The target is a DUF4157 domain-containing protein from Vibrio, possibly just one domain of it. Its binding site combines a short strand, the neighboring loops and a helix bearing histidines and a glutamate. The binder is a nanobody that reaches this site mainly through CDR3.

Target sequence: MPLAIEFVYNNEKHALENGTPLLPQYMEIAQRVGIKHPEKVRLLYVDKLPMPKNDSLKFQMERLGLDSPYLAGMTYGYGIYIKHSAKGDKLLLSHELIHVRQAEELGLEASPVSTFCN

Starting nanobody: EVQLQASGGGLVQAGGSLRLSCAASGSTSNIDYRAWYRQSPGKERELVAKSAGGSTTYADSVKGRFTISNDAAKNTVDLQMNSLKPEDTAVYYCNARQSRIVFMGSIVKNVWGQGTQVTVSS

This is the structural model for those sequences.
Amino acid sequence: MPLAIEFVYNNEKHALENGTPLLPQYMEIAQRVGIKHPEKVRLLYVDKLPMPKNDSLKFQMERLGLDSPYLAGMTYGYGIYIKHSAKGDKLLLSHELIHVRQAEELGLEASPVSTFCN
Amino acid sequence: EVQLQASGGGLVQAGGSLRLSCAASGSTSNIDYRAWYRQSPGKERELVAKSAGGSTTYADSVKGRFTISNDAAKNTVDLQMNSLKPEDTAVYYCNARQSRIVFMGSIVKNVWGQGTQVTVSS
Repeated sequence: MPLAIEFVYNNEKHALENGTPLLPQYMEIAQRVGIKHPEKVRLLYVDKLPMPKNDSLKFQMERLGLDSPYLAGMTYGYGIYIKHSAKGDKLLLSHELIHVRQAEELGLEASPVSTFCN
Repeated sequence: EVQLQASGGGLVQAGGSLRLSCAASGSTSNIDYRAWYRQSPGKERELVAKSAGGSTTYADSVKGRFTISNDAAKNTVDLQMNSLKPEDTAVYYCNARQSRIVFMGSIVKNVWGQGTQVTVSS
């Protein structure tokens, strides 16, 4: 699964380089959710969420429902991607912050390998 | 899929009351909240009232005058509008937000009913 790990790391890196830190109200939510390093979170608004080019990885993402036109947010480690059309949706952002906490607890590599290999 | 049908709009004199109703049909699972918005000519659509489980939220301009209520048996969300002012004149829209958690992400769908006109005369 090196392509799955690479996809996740590349998307996190891109968000960390081009995204913005959490606004104060979202920092409060991140702390309540249990994120240990909320200062590392970067938020990136996009027209389209990243999709892999590799056919096998695309199939695995489709099996998990990640090809839906209603997919509004995705989280890769500390990198949160949100569609422009969903900007300002606090419930959405709160959920993506839970995905950040999960990545902190499980490690970025362990979570994608476990899911994509199953 | 959820479908929303709004009703109850009309013309009323200032100080009067109206009750709007929003019926939901189809798949109503995974609804995070139901809400009423309004849009006056030349303005952006604004939140009027939101009902999320047992919690309610109101725009400052309508607090104390408007009440949002759920009827789970009829699958409706009503907006009781009292002490109406000319400034409340707008097209009123009901909304439901559905969401589903997926691996590493979130699916969000906002469903809108057709608008119903409320006109408050002086």

Numbering is sequential along each chain, not by an antibody scheme. Nothing was tested at the bench: structures and binding effects are all model predictions. Each design mutates the best nanobody so far, called the template, and is compared with it.

## Design 1: Y33F

Y33F removes a hydroxyl from a CDR1 residue with no steady target contact. Predicted binding is essentially unchanged, and the template stays. F33 makes no lasting contact either, so there is probably little to gain or lose.

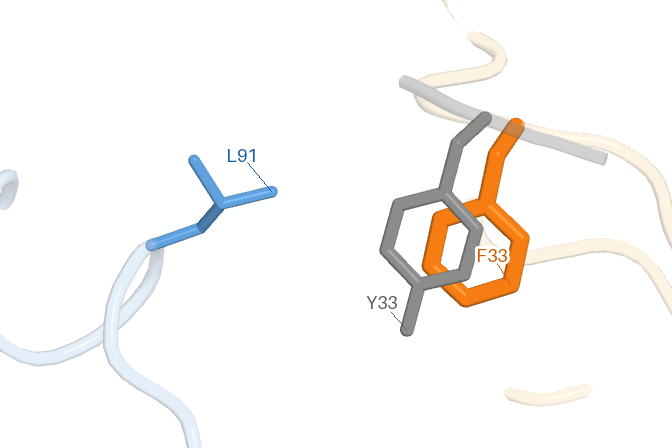
Y33F beside target L91, with the old side chain gray, the new one orange and target residues blue. Each close-up shows one of several predicted models, with close polar atoms joined by dashes; only those that persist from model to model count as bonds in the text.

## Design 2: R97K

In CDR3, R97K replaces an arginine that forms a salt bridge with target D89 and rests against target L91. Predicted binding is far weaker, with no reliable pose. Charge alone seems insufficient: lysine lacks arginine's reach and flat, hydrogen-bonding tip.

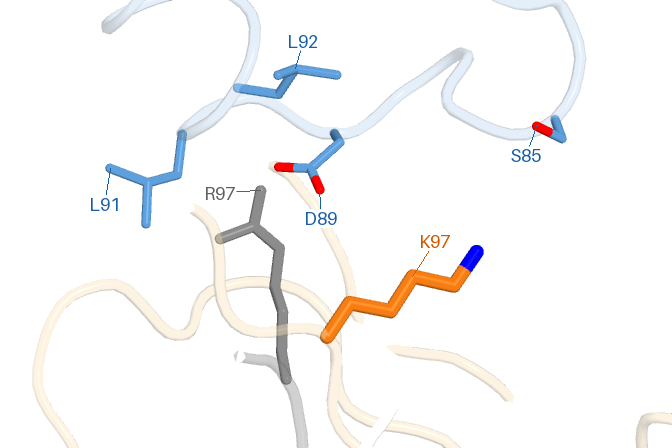
R97K on the template's pose, with target D89, L91 and L92.

## Design 3: R97Y

R97Y puts a ring in place of that same arginine. This design is predicted to bind better and becomes the template. Y97 hydrogen-bonds to target D89 and lies against both D89 and L91, while binder S99 and S106 gain contact with target H95. Tyrosine likely suits both neighbors, offering a hydroxyl to the acid and a ring to the leucine.

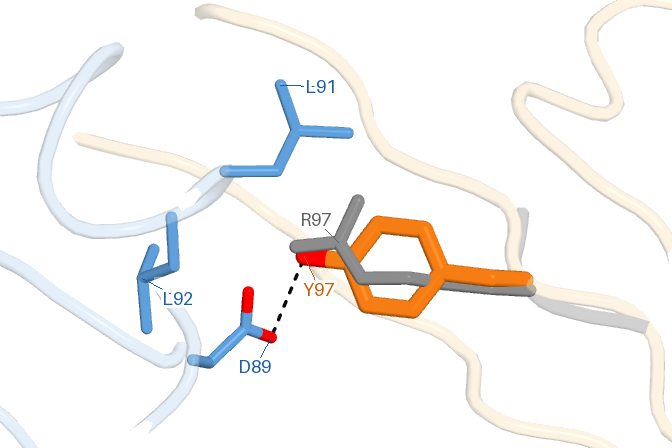
R97Y with target D89, L91 and L92.

## Design 4: D32T, S99T, G105L

In the template, D32 touches target L91, S99 hydrogen-bonds to target H95, and G105's backbone bonds to target H99. With D32T, S99T and G105L, predicted binding is weaker. The pose shifts: both threonines bond to H95, and L105 meets target M61, M74 and Y76 but loses the H99 bond. Leucine's bulk may displace the loop, though no mutation is isolated.

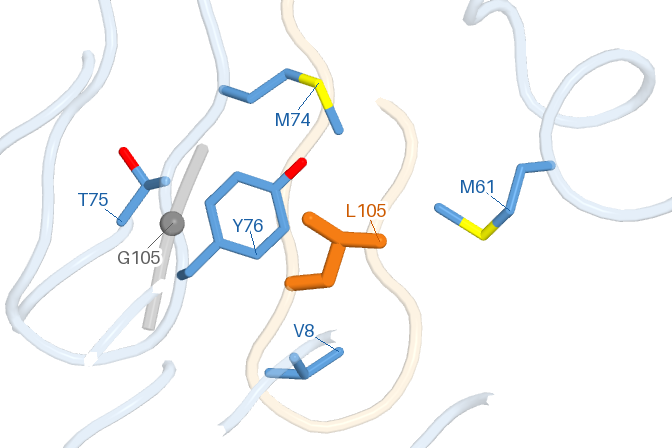
G105L near target M61, M74 and Y76, with the old binder laid onto the new pose.

## Design 5: Y97F, S99R, G105R

Y97F, S99R and G105R alter the residues that hydrogen-bond to target D89, H95 and H99, respectively. The design is predicted to bind far worse, and its placement is uncertain. Losing the hydroxyl or crowding in two arginines could each be responsible.

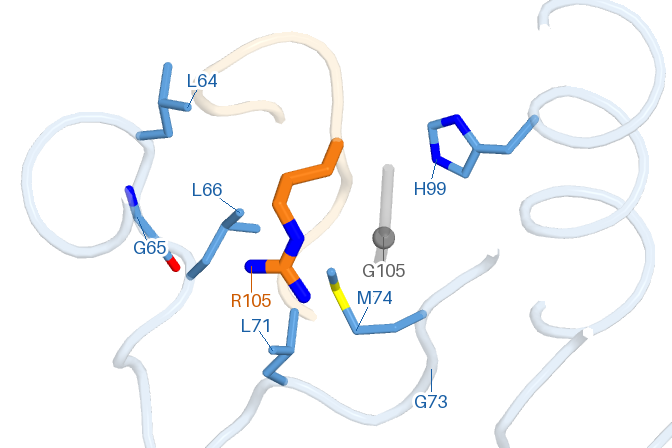
G105R on the template's pose, near target L66, M74 and H99.

## Design 6: Y97M, S106T, I107N

Y97M changes the partner of target D89. S106T changes a residue bonded to target E96 and the backbone of target A72 and G73, and I107N one that packs against target Y70 and L71. Predicted binding is much weaker, without a dependable pose. Methionine cannot replace the hydroxyl and asparagine is polar for its surroundings, but the causes cannot be separated.

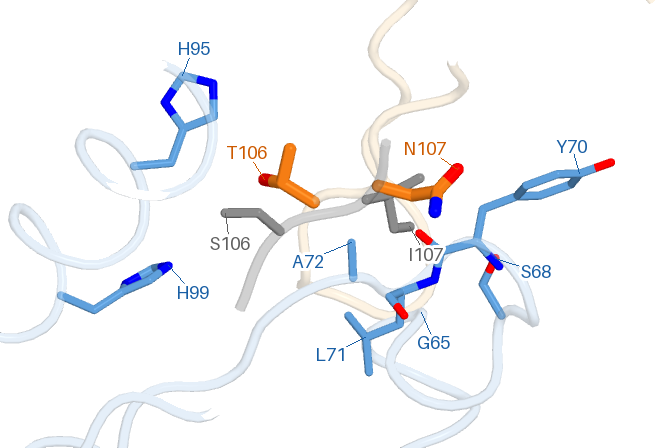
S106T and I107N on the template's pose, near target Y70, L71 and H95.

## Design 7: S106G

S106G removes a side chain that bonds to target E96 and touches target H95. The nanobody is predicted to bind far worse and finds no settled position. Glycine probably costs both the hydroxyl's bond and the stiffness that helps strands pair.

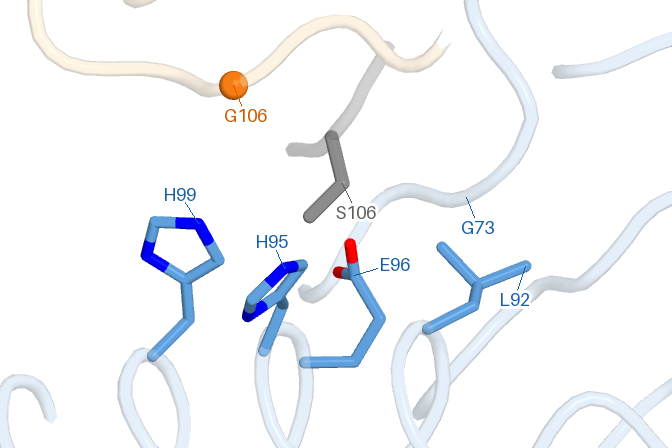
S106G on the template's pose, with target G73, H95 and E96.

## Design 8: V102I

V102I adds a carbon to a residue that touches target L66 and bonds through its backbone to target H99. Predicted binding is about the same, so valine stays. I102 keeps both contacts and reaches target L71, apparently to little benefit.

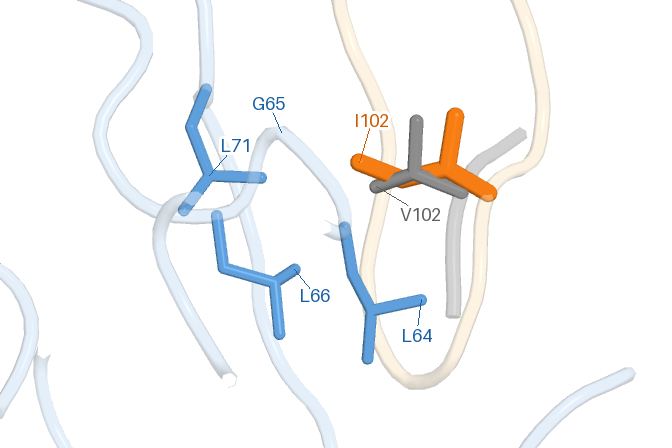
V102I with target L64, L66 and L71.

## Design 9: F103L, S106D, V108F

The template's F103 packs against target L64, P112 and F116, among others; S106 bonds to target E96; and V108 touches target A72 and L92. F103L, S106D and V108F together leave predicted binding far weaker, with no trustworthy pose. Aspartate may repel E96, although either size change could also hurt.

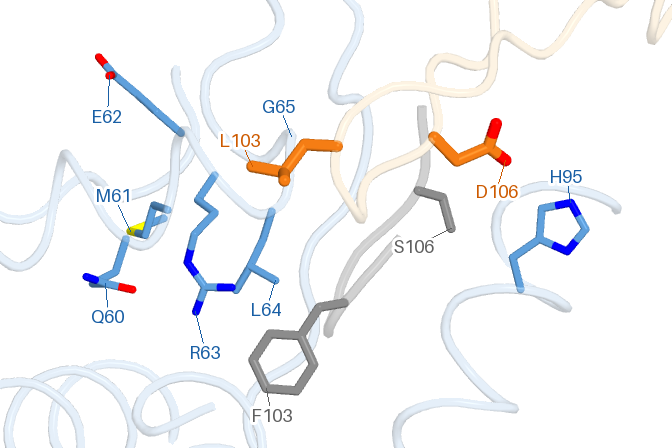
F103L and S106D on the template's pose, near target L64 and H95.

## Design 10: Y97L

Y97L puts an aliphatic side chain where tyrosine meets target D89 and L91. This design is predicted to bind much worse and has no clear pose. Hydrophobicity alone seems inadequate, since leucine offers D89 no hydrogen bond.

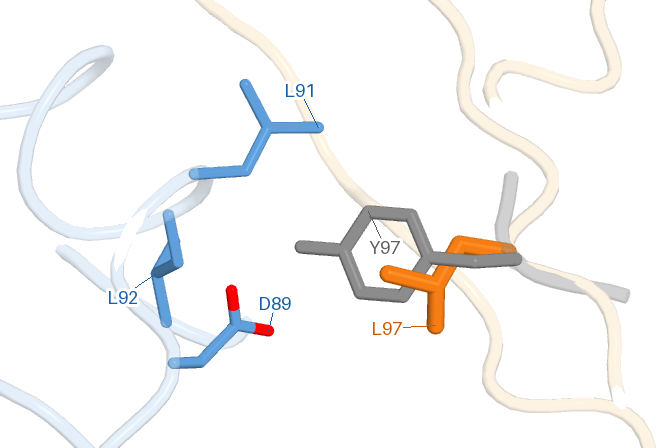
Y97L on the template's pose, with target D89, L91 and L92.

## Design 11: Y97R, S106E, K109V

Y97R restores arginine opposite target D89, S106E changes the partner of target E96, and K109V shortens a residue resting on target Y70. Predicted binding is far weaker, and the model cannot place the binder confidently. Arginine gave a pose in the starting nanobody, so suspicion falls more on the other two, especially an acid facing E96.

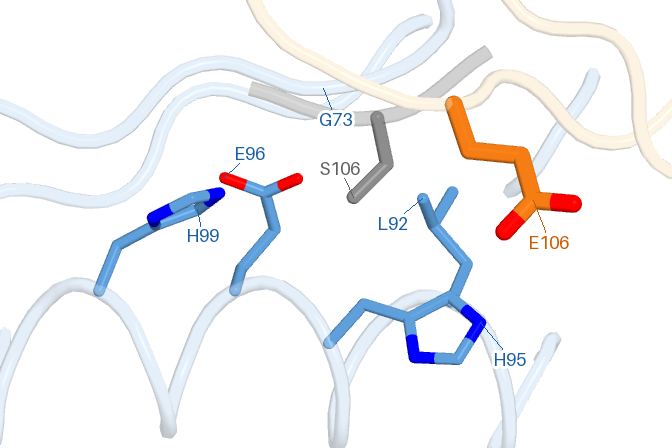
S106E on the template's pose, with target H95, E96 and H99.

## Design 12: I101R, M104Y, S106T

Here I101R replaces a contact with target H95, M104Y a contact with target V8 and Y76, and S106T the serine bonded to target E96. Predicted binding is stronger, and all three enter the template.

R101 lies against target H99, P112 and T115 and bonds to target Q102. Y104 keeps methionine's contacts and adds hydrogen bonds to the backbone of target L108 and E109. T106 retains the side-chain bond to E96 and touches target L92. The added polar bonds may explain the gain, but credit is shared. Threonine is evidently tolerated, which points to the other mutations in design 6.

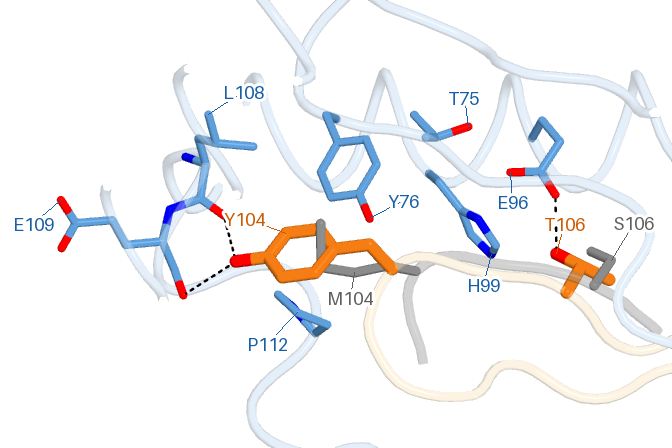
M104Y and S106T with target Y76, E96, L108 and E109.

## Design 13: V102L

V102L changes the valine resting on target L66. The result is predicted to bind far worse. L102 still touches L66 and its backbone bonds to target H99, while binder R101 loses its bond to target Q102. These contacts do not explain so large a drop; the loop may prefer the beta-branching of valine and isoleucine.

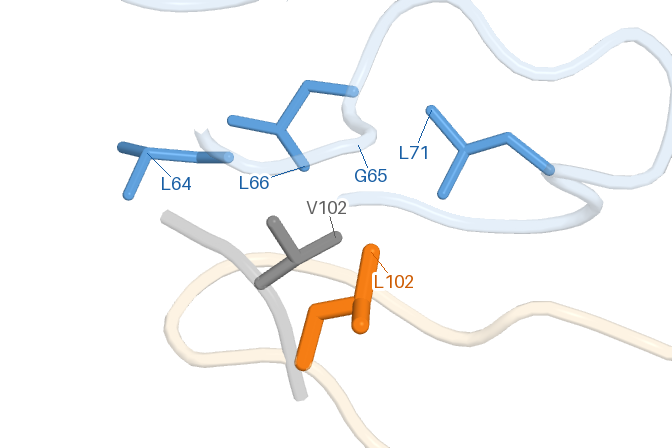
V102L with target L64, L66 and L71.

## Design 14: Q98L, V102I, Y104R

Q98L changes a residue with no steady target contact, V102I the neighbor of target L66, and Y104R the tyrosine bonded to the backbone of target L108 and E109. The combination is predicted to bind better and becomes the template.

L98 stays clear of the target, while I102 spreads across target G65, L66 and L71. R104 still packs against target V8 and Y76 and bonds to the backbone of target L108 and A110, a natural role for arginine's hydrogen-bond donors. Binder R101 now bonds to target H95. V102I made little difference on an earlier template, so R104 is a plausible but unproven contributor.

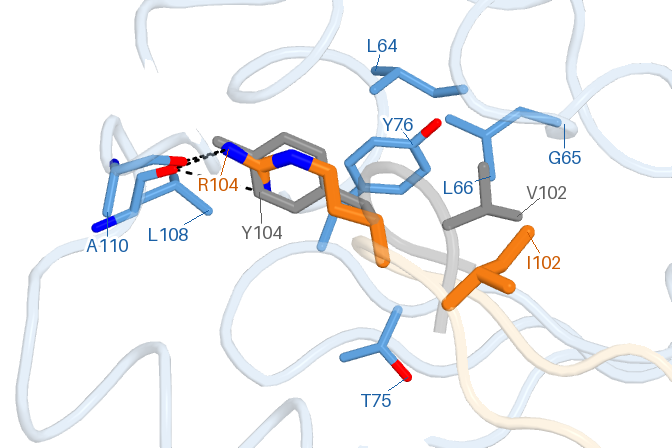
Y104R and V102I with target L66, Y76, L108 and A110.

## Design 15: G105L, T106P, V108F

G105L, T106P and V108F alter the stretch that bonds to target H99 and E96 and pairs with the backbone of target Y70, A72 and G73. Predicted binding is far weaker, and no convincing pose emerges. Proline lacks both a backbone NH and a hydroxyl, and the two bulkier residues may add crowding.

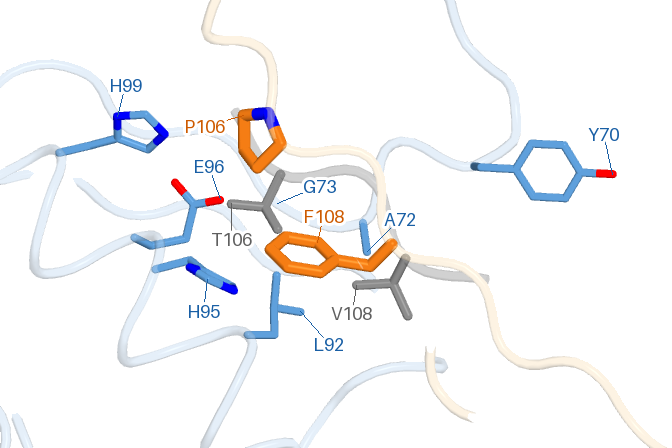
T106P and V108F on the template's pose, with target Y70, A72, G73 and E96.

## Design 16: D32Y, R101H, R104G

D32Y changes a contact with target L91, R101H a residue spanning target H95, I98 and H99, and R104G one reaching target V8, Y76, L108 and A110. The design is predicted to bind much worse. Y32 adds contact with H95, and H101 bonds to H99 instead of H95. G104 keeps its backbone bond to target T75 but loses every side-chain contact, a likely cost that is not tested alone.

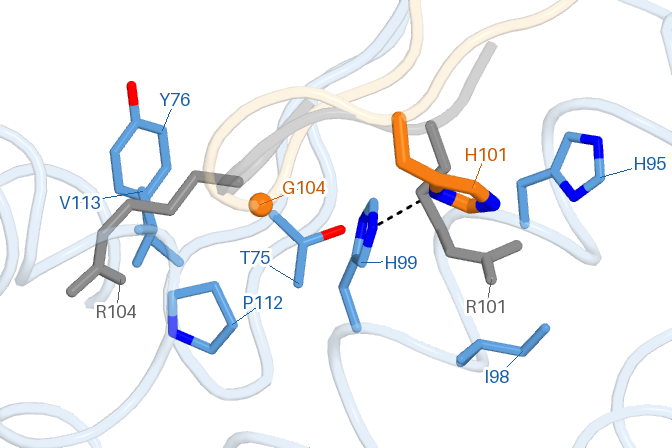
R104G and R101H with target T75, Y76, H95 and H99.

## What this target wants

Design 14 is the best overall and is predicted to bind far better than the starting nanobody, with a confidently modelled interface. It carries R97Y, Q98L, I101R, V102I, M104R and S106T.

Final nanobody: EVQLQASGGGLVQAGGSLRLSCAASGSTSNIDYRAWYRQSPGKERELVAKSAGGSTTYADSVKGRFTISNDAAKNTVDLQMNSLKPEDTAVYYCNAYLSRRIFRGTIVKNVWGQGTQVTVSS

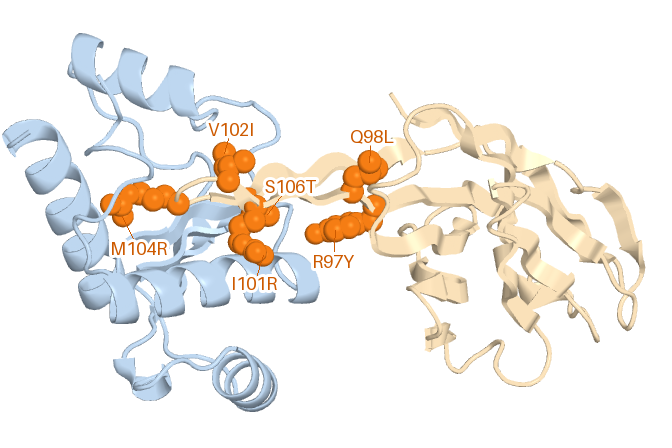
The final complex, with the target pale blue, the binder pale orange and side chains that differ from the start as orange spheres.

The predictions favor a CDR3 whose positions 104, 106 and 108 pair backbone to backbone with the target between Y70 and T75. Binder position 97 does best with tyrosine, which serves both target D89 and L91. Position 106 wants a small hydroxyl side chain, serine or threonine, for target E96, and position 102 wants valine or isoleucine against target L66.

With less certainty, since they changed only in combinations, the predictions favor arginine at binder position 101 along the target's histidine-bearing helix, and a long side chain at 104 that packs against target V8 and Y76 and donates hydrogen bonds to the loop around target L108. Binder F103, I107 and V108 supply hydrophobic packing that appears worth keeping.

Avoid lysine or leucine at binder position 97, leucine at 102 and glycine at 106. Bulk at 105, acids or proline at 106, and glycine at 104 are also suspect, though each appears only alongside other mutations.